# Designing a minibinder against UPF0179 protein DRO01_00775

The target, UPF0179 protein DRO01_00775 from a Thermoproteota archaeon: MVGAGPERVGGLGRRVVTLIPEGQAKAGYRFLFTGPAEACRRCRLRSVCVENLTEGRVYEVISAIPKKKFPCDLHGGDVVPVEVHIPPIEVAIPKRQAVVGAVLRFRPPGCPSECENRDLCEPPGLKAGDRIKIVEVLPRSLRCPKGEDLAACLVEVQGT

The starting binder, 88 residues long: QYSLAQLRFAARLVVLRALGKINPEQAVSLMRKMGFSDEDIEEFERQVEEQRKYYNDPDAREFFREIMEDFLEELEEEYGFKPNEQLQ

Backbone model:
């Protein structure tokens, strides 16, 4: 087997600074951004709090920036600046396509809601049509009631 | 491939570049000292350009100017950063 290829995970990735409640400002915290609330439309800091994020994406806190706090009408308490990124997302991919470095268009399978794999086949943070790059094929086997041979993969969302 | 400290450093350097507190040559030098590849330094510049619009809002600029003062001091103390005379 040949060694690792040049397209391994480890690039700079996309990073932004945003503001979140002080109690959640810890490395590793993840949240789904569901869009700005009505109160945010009048906020002086909206451009670096909510307008710099993409609705429907999961973000993960990398670190907190200097302990400066701002009152937030939405949360009823203080928010603090944090550096976040869009983390790799675990998703089920047909094994024939599960190749590290491959870039695919995410297509939700549209299976019944009862499927035990639903959160892996249609994970939060991915949207239909997203370009995703496979960065790791996980050793976990998946059973698909429809007979698809699936692999769990970590993927990076590509582009905006 | 990159540590959390490296990624935090790069994220803060994007802010400084977008605010105009350092020039491109200073940013490249600091990114290299921190161990980033040339390919990722090019990606860094793309992120600066994309994010500049978020920091041009007057309230955002003032907020981040205050936050980044401590990081500028850290650059001088820990990395030997000396502001270029042309960054007046």
């Amino acid at each position: 087997m040949v060694g690792a290829g040049p397209e391994r995970v480890g690039g700079l990735g996309r990073r932004v600074v945003t503001l979140i409640p002080e109690g959640q400002a810890k490395a590793g915290y993840r949240f789904l951004f569901t869009g700005p609330a009505e109160a945010c439309r009048r906020c002086r800091l909206r451009s670096v709090c909510v307008e710099n994020l993409t609705e429907g994406r999961v973000y993960e806190v990398i670190s907190a920036i200097p302990k400066k706090k701002f009152p937030c009408d939405l949360h009823g308490g203080d928010v603090v600046p944090v550096e976040v990124h869009i983390p790799p997302i675990e998703v089920a991919i047909p094994k024939r396509q599960a190749v590290v470095g491959a870039v695919l268009r995410f297509r939700p399978p549209g299976c019944p809601s009862e499927c035990e794999n639903r959160d892996l086949c249609e994970p939060p943070g991915l949207k239909a049509g997203d370009r995703i790059k496979i960065v790791e094929v996980l050793p976990r086997s998946l059973r698909c009631p429809k007979g698809e041979d699936l692999a769990a993969c970590l993927v990076e969302v590509q582009g905006t | 491939q990159y540590s959390l400290a490296q990624l935090r450093f790069a994220a803060r350097l994007v802010v400084l570049r977008a605010l105009g507190k350092i020039n491109p040559e200073q940013a490249v030098s600091l990114m290299r000292k921190m161990g980033f590849s040339d390919e990722d330094i090019e990606e860094f510049e793309r992120q600066v350009e994309e994010q500049r619009k978020y920091y041009n809002d007057p309230d955002a600029r003032e907020f981040f100017r205050e936050i980044m003062e401590d990081f500028l001091e850290e650059l001088e103390e820990e990395y030997g950063f000396k502001p270029n005379e042309q960054l007046q």

The target's site includes a loop from Arg8 to Arg14 and a strand carrying Arg15, Val16 and Val17. Nearby are the helical Ser47 and Val48, and strand residues such as Leu19, Phe70, Pro81 and Glu83. The binder meets this surface mainly with helices 1, 3 and 4.

All structures and binding outcomes here are computed, not measured. Each variant is compared with the parent sequence, the best design up to that point. Mutations always refer to the binder.

## 1. What happens with Glu43 to Leu and Ala60 to Tyr?

The predicted effect is strongly negative, and the parent stays. In the parent, Glu43 on helix 3 rests against target Leu12, and Ala60 on helix 4 against target Val48. The variant cannot be placed reliably on the target, so its contacts are unknown. A tyrosine ring may be too bulky where an alanine fits, but either mutation could be responsible.

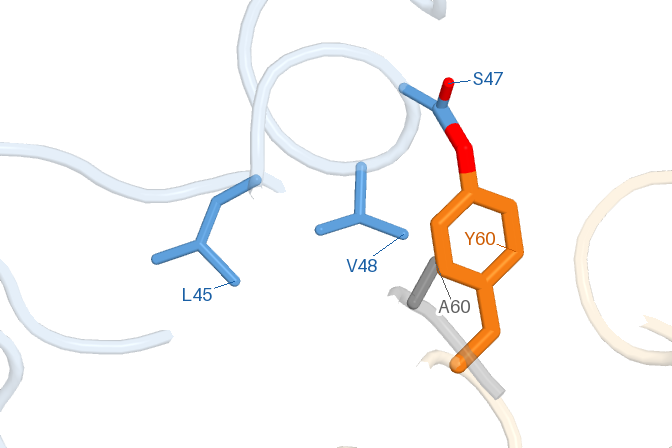
Ala60 to Tyr near target Leu45, Ser47 and Val48, with the old side chain gray, the new one orange and target residues blue. Each close-up shows one of several predicted models, with close polar atoms joined by dashes; the text follows the consensus of the predictions, so the two can differ.

## 2. How does Phe63 to Val affect the complex?

Predicted binding is essentially unchanged, so the parent is retained. Phe63 on helix 4 lies against a hydrophobic patch of target Leu19, Leu45, Phe70 and Pro81. The smaller valine gives up Leu45, keeps the others and adds Val48. New hydrogen bonds elsewhere, to target Arg15 and Ser47, may help offset the missing ring.

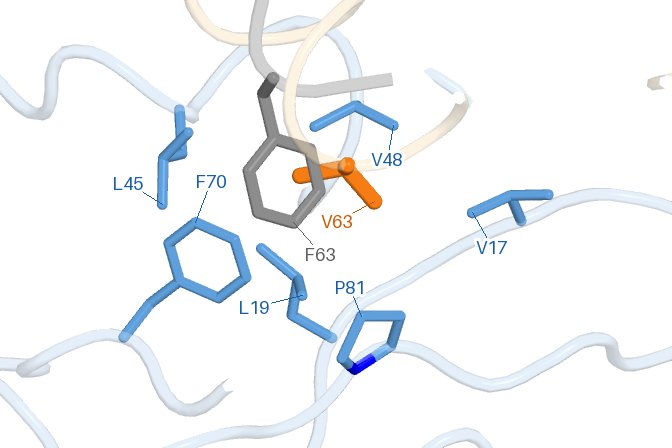
Phe63 to Val among target Leu19, Leu45, Val48, Phe70 and Pro81.

## 3. What does Ala11 to Leu do?

This mutation is predicted to boost binding greatly, and the variant becomes the parent. Ala11 on helix 1 touches target Arg15 and Glu83. Leucine keeps both and extends to target Val16 and Val17, while binder Leu7 gains contact with target Leu12. The longer nonpolar side chain probably fills space along the strand, outweighing binder Arg12's lost contacts with target Ala64 and Ile65.

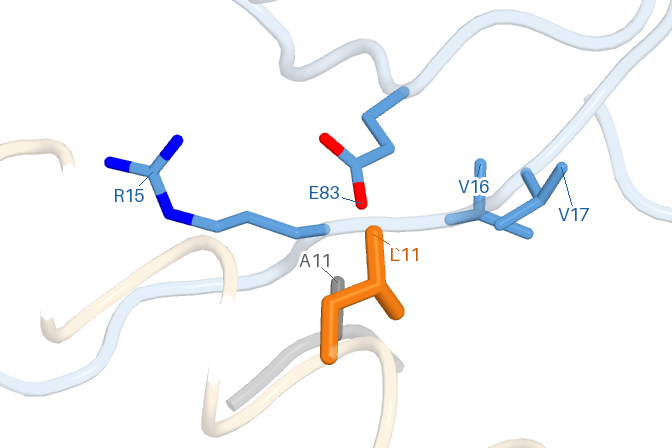
Ala11 to Leu beside target Arg15, Val16, Val17 and Glu83.

## 4. What comes of Tyr2 to His with Glu43 to Asp?

The predicted effect is neutral, and neither mutation is kept. Tyr2, in the binder's opening loop, lies against target Gly11, whereas histidine only grazes Gly11 and Leu12. On helix 3, Asp43 replaces glutamate's simple contact with target Leu12 by a hydrogen bond to its backbone and a salt bridge to target Arg14. The two changes may cancel.

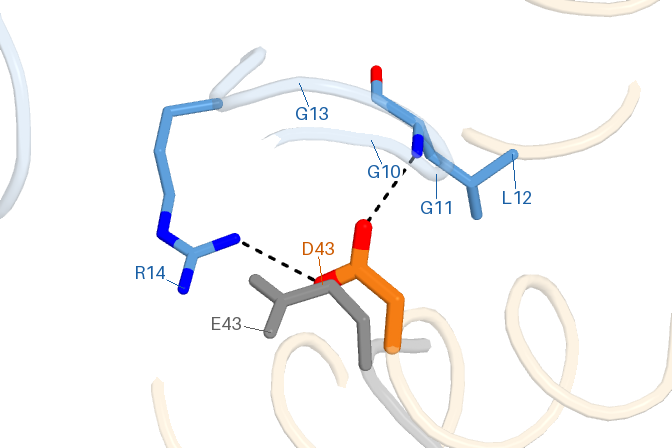
Glu43 to Asp beside target Leu12, Gly13 and Arg14.

## 5. How does Phe63 to Val fare alongside Leu11?

The result is a large predicted loss, and the parent stands. Valine on helix 4 holds target Phe70 and Pro81 and adds Val48, but loses the ring's contacts with Leu19, Leu45 and Lys68. Binder Glu66 also loses its salt bridge to target Lys68. This mutation was neutral in variant 2, where valine still reached Leu19, so its cost seems to depend on how the rest of the binder sits.

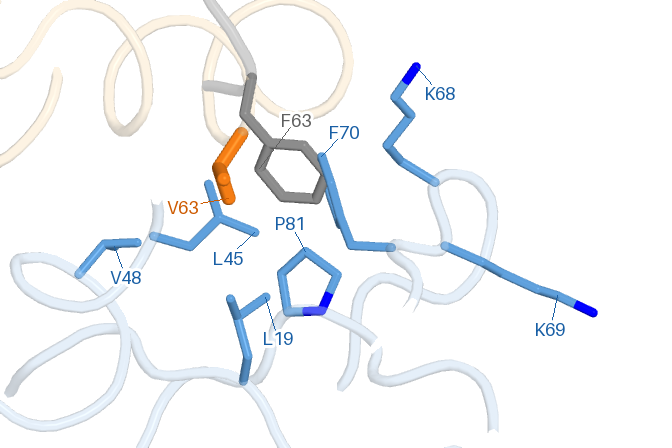
Phe63 to Val with target Leu19, Leu45, Val48, Lys68, Phe70 and Pro81.

## 6. What follows from Leu11 to Ala and Glu66 to Asp?

The pair is predicted to destabilize the complex and is dropped. Alanine on helix 1 no longer reaches target Val16 and Val17, while Asp66 on helix 4 preserves the salt bridge to target Lys68. Since variant 3 tests alanine against leucine alone, position 11 is the likelier cause.

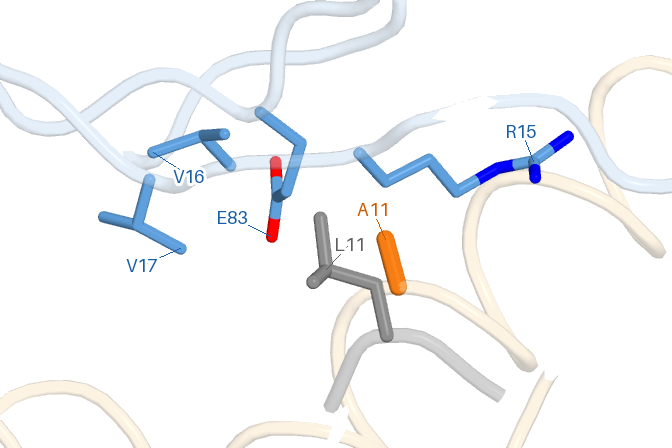
Leu11 to Ala beside target Arg15, Val16, Val17 and Glu83.

## 7. What is the effect of Phe44 to Tyr and Phe64 to Arg?

Together they are predicted to diminish binding sharply, so the parent remains. On helix 3, either ring at position 44 only brushes target Leu12. On helix 4, Phe64 lies against target Val17, Val48 and Pro81, while arginine finds no lasting partner. A charge facing this nonpolar surface is a plausible cause, though it is not tested alone.

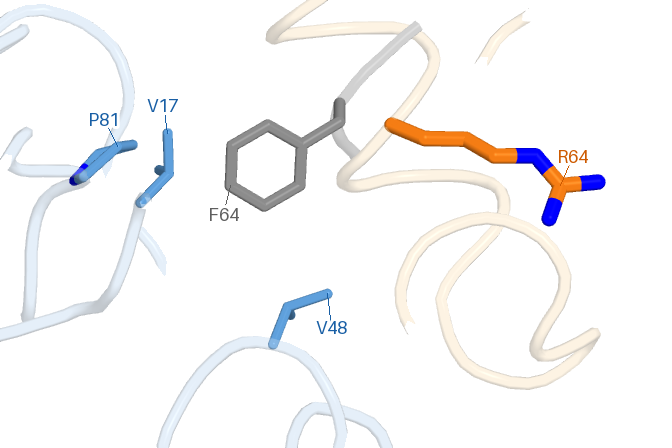
Phe64 to Arg near target Val17, Val48 and Pro81.

## 8. How do Gln47 to Ser and Tyr54 to His change things?

A large predicted loss follows, and both helix 3 mutations are discarded. Gln47 hydrogen-bonds to the backbone of target Gly13, which serine seems too short to reach. His54 keeps tyrosine's contact with target Asn52, but the hydrogen bond from the binder backbone to target Ser47 disappears. Binder Tyr55 also leaves target Val48. Either mutation could contribute.

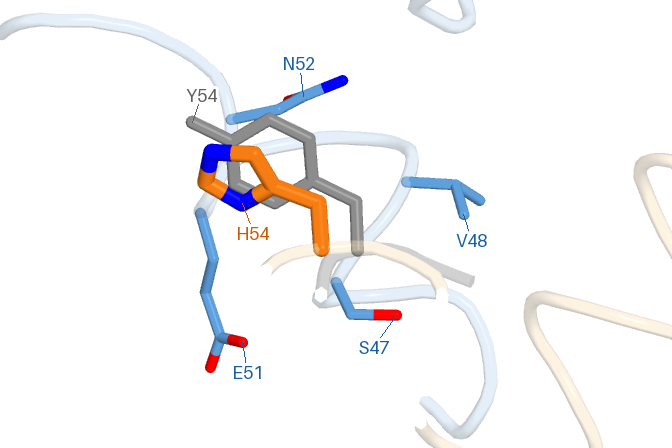
Tyr54 to His near target Ser47, Val48, Glu51 and Asn52.

## 9. What does Tyr2 to His do alone?

The predicted effect is negative, leaving the parent in place. In the opening loop, tyrosine's contact with target Gly11 dwindles to a faint touch from the smaller histidine, which finds no new partner in this pose. That suggests Asp43 compensates for it in variant 4.

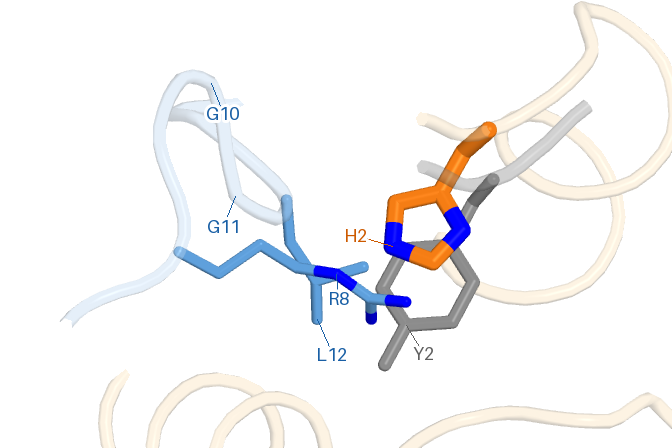
Tyr2 to His near target Arg8, Gly10, Gly11 and Leu12.

## 10. What happens when Phe44 to Asn accompanies Phe63 to Val?

The pair is predicted to stabilize the complex, and this variant becomes the parent. On helix 3, Phe44 hardly meets target Leu12, whereas asparagine rests against it and hydrogen-bonds to target Arg15. On helix 4, Val63 again trades target Leu19, Leu45 and Lys68 for Val48.

The binder shifts, bringing its Tyr2 against target Arg8 and Leu12 and its Leu7 against target His85, while its Leu11 leaves target Val17. Valine alone is costly in the same parent (variant 5), so Asn44 probably makes the difference, at least in this pairing.

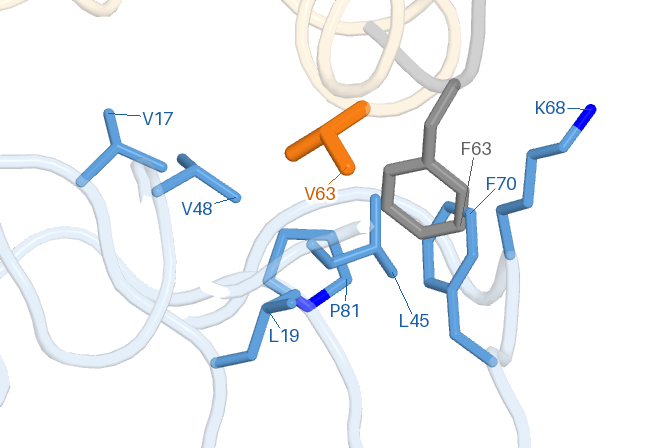
Phe63 to Val near target Leu19, Leu45, Val48, Phe70 and Pro81.

## 11. Where do Gln47 to Glu and Phe64 to Tyr lead?

There is no clear predicted gain or loss, and the parent is kept. On helix 3, Gln47 hydrogen-bonds to target Arg15 and the Gly13 backbone. Glutamate exchanges these bonds for a salt bridge to target Arg14, perhaps an even trade. On helix 4, Tyr64 preserves phenylalanine's contacts with target Val17 and Val48.

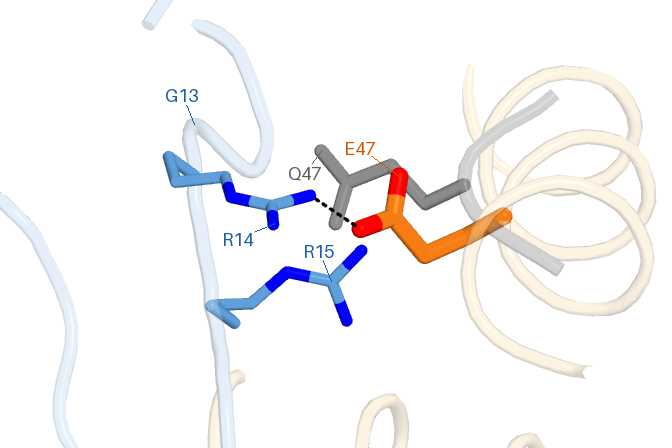
Gln47 to Glu beside target Gly13, Arg14 and Arg15.

## 12. What results from Leu11 to Arg and Gln47 to Ala?

The combination is predicted to destabilize the complex severely and is not kept. Arg11 on helix 1 hydrogen-bonds to the backbone of target Arg15 but loses leucine's contact with Val16. Ala47 on helix 3 cannot make glutamine's hydrogen bonds and has no persistent target contact. The binder moves, and its Tyr2 leaves target Arg8, Gly11 and Leu12. The loss cannot be assigned to one mutation.

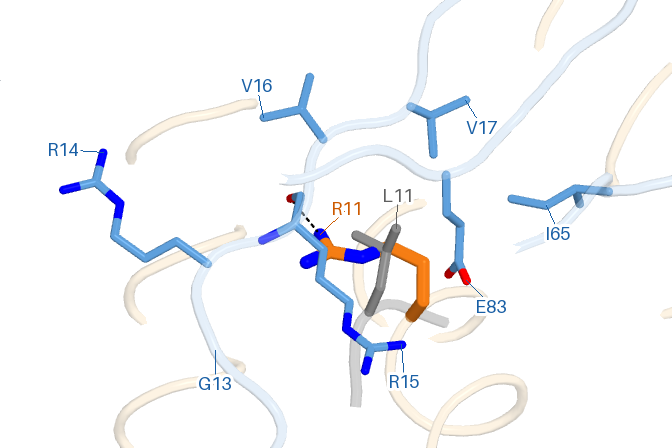
Leu11 to Arg near target Arg15, Val16, Val17 and Glu83.

## 13. How does Leu4 to Arg play out?

Predicted binding holds about level, so Leu4 stays. Leucine on helix 1 touches target Ile62. Arginine keeps that contact, reaches target Ala27 and forms a salt bridge with target Glu60, while binder Tyr54 loses contact with target Ser47. The new charge pair may add little because water competes for it.

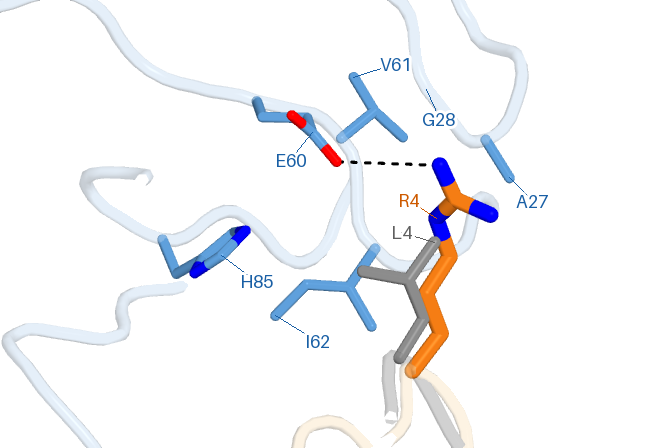
Leu4 to Arg with target Ala27, Glu60 and Ile62.

## 14. What do Tyr2 to His and Phe64 to Leu do together?

They bring a predicted gain and are both carried forward. In the opening loop, His2 keeps tyrosine's hydrogen bond to target Arg8 and adds one to the Gly11 backbone, neither of which it makes in variant 9. The pose adopted in variant 10 may put these partners within reach.

On helix 4, Leu64 keeps target Val17 but releases Val48, which binder Tyr55 now touches. Binder Asp59 gains a salt bridge to target Arg44, and binder Tyr54 regains its backbone hydrogen bond to target Ser47. Neither mutation is tested alone in this parent, so the credit cannot be divided.

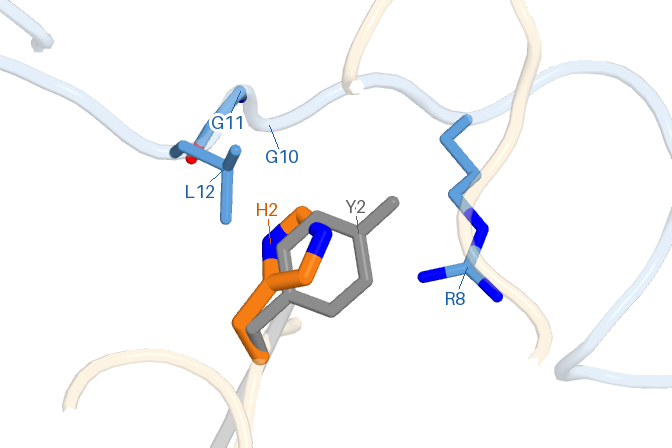
Tyr2 to His beside target Arg8, Gly10, Gly11 and Leu12.

## 15. What is the outcome of Val14 to Lys and Tyr54 to Phe?

These mutations are predicted to diminish binding greatly and are set aside. Val14 on helix 1 only skims target Arg15. Lysine bonds to that residue's backbone and pairs with target Glu83, but also puts a positive charge beside the arginine's own.

On helix 3, Phe54 lacks tyrosine's hydroxyl. The hydrogen bonds to target Ser47 and Glu51 vanish, and the ring lies against target Val17, Val48 and Asn52. The binder shifts, and its His2 loses its bond to target Gly11. Repulsion and lost hydrogen bonds may both contribute.

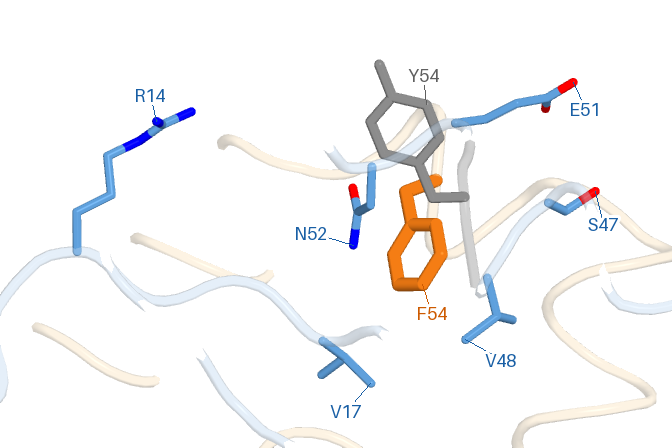
Tyr54 to Phe near target Val17, Ser47, Val48, Glu51 and Asn52.

## The final design and what the target wants

Variant 14 is the best overall, with a large predicted gain over the start and a confidently modelled interface. It carries Tyr2 to His, Ala11 to Leu, Phe44 to Asn, Phe63 to Val and Phe64 to Leu.

Its sequence: QHSLAQLRFALRLVVLRALGKINPEQAVSLMRKMGFSDEDIEENERQVEEQRKYYNDPDAREVLREIMEDFLEELEEEYGFKPNEQLQ

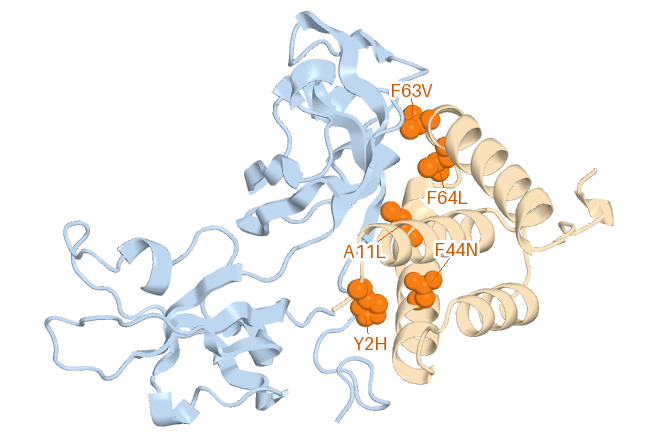
The final complex, with the target pale blue, the binder pale orange and side chains that differ from the start as orange spheres.

The predictions most clearly favor leucine at binder position 11, against target Arg15 and Val16. Along the target's loop and the start of its strand, they favor hydrogen-bonding side chains: Asn44, Gln47 (or glutamate) and, in the final pose, His2. Binder Tyr54 appears worth keeping beside target Ser47, Glu51 and Asn52.

At binder positions 63 and 64, the predictions favor hydrophobic side chains facing target Val17, Leu19, Val48, Phe70 and Pro81. Their best size depends on context, and Val63 is part of a predicted gain only alongside Asn44.

Mutations to treat with caution, all seen only in pairs, are tyrosine at binder position 60, a positive charge at 11, 14 or 64, a short side chain at 47 and replacement of Tyr54. An added salt bridge does not guarantee a predicted gain, and a mutation's effect can change whenever the parent sequence does.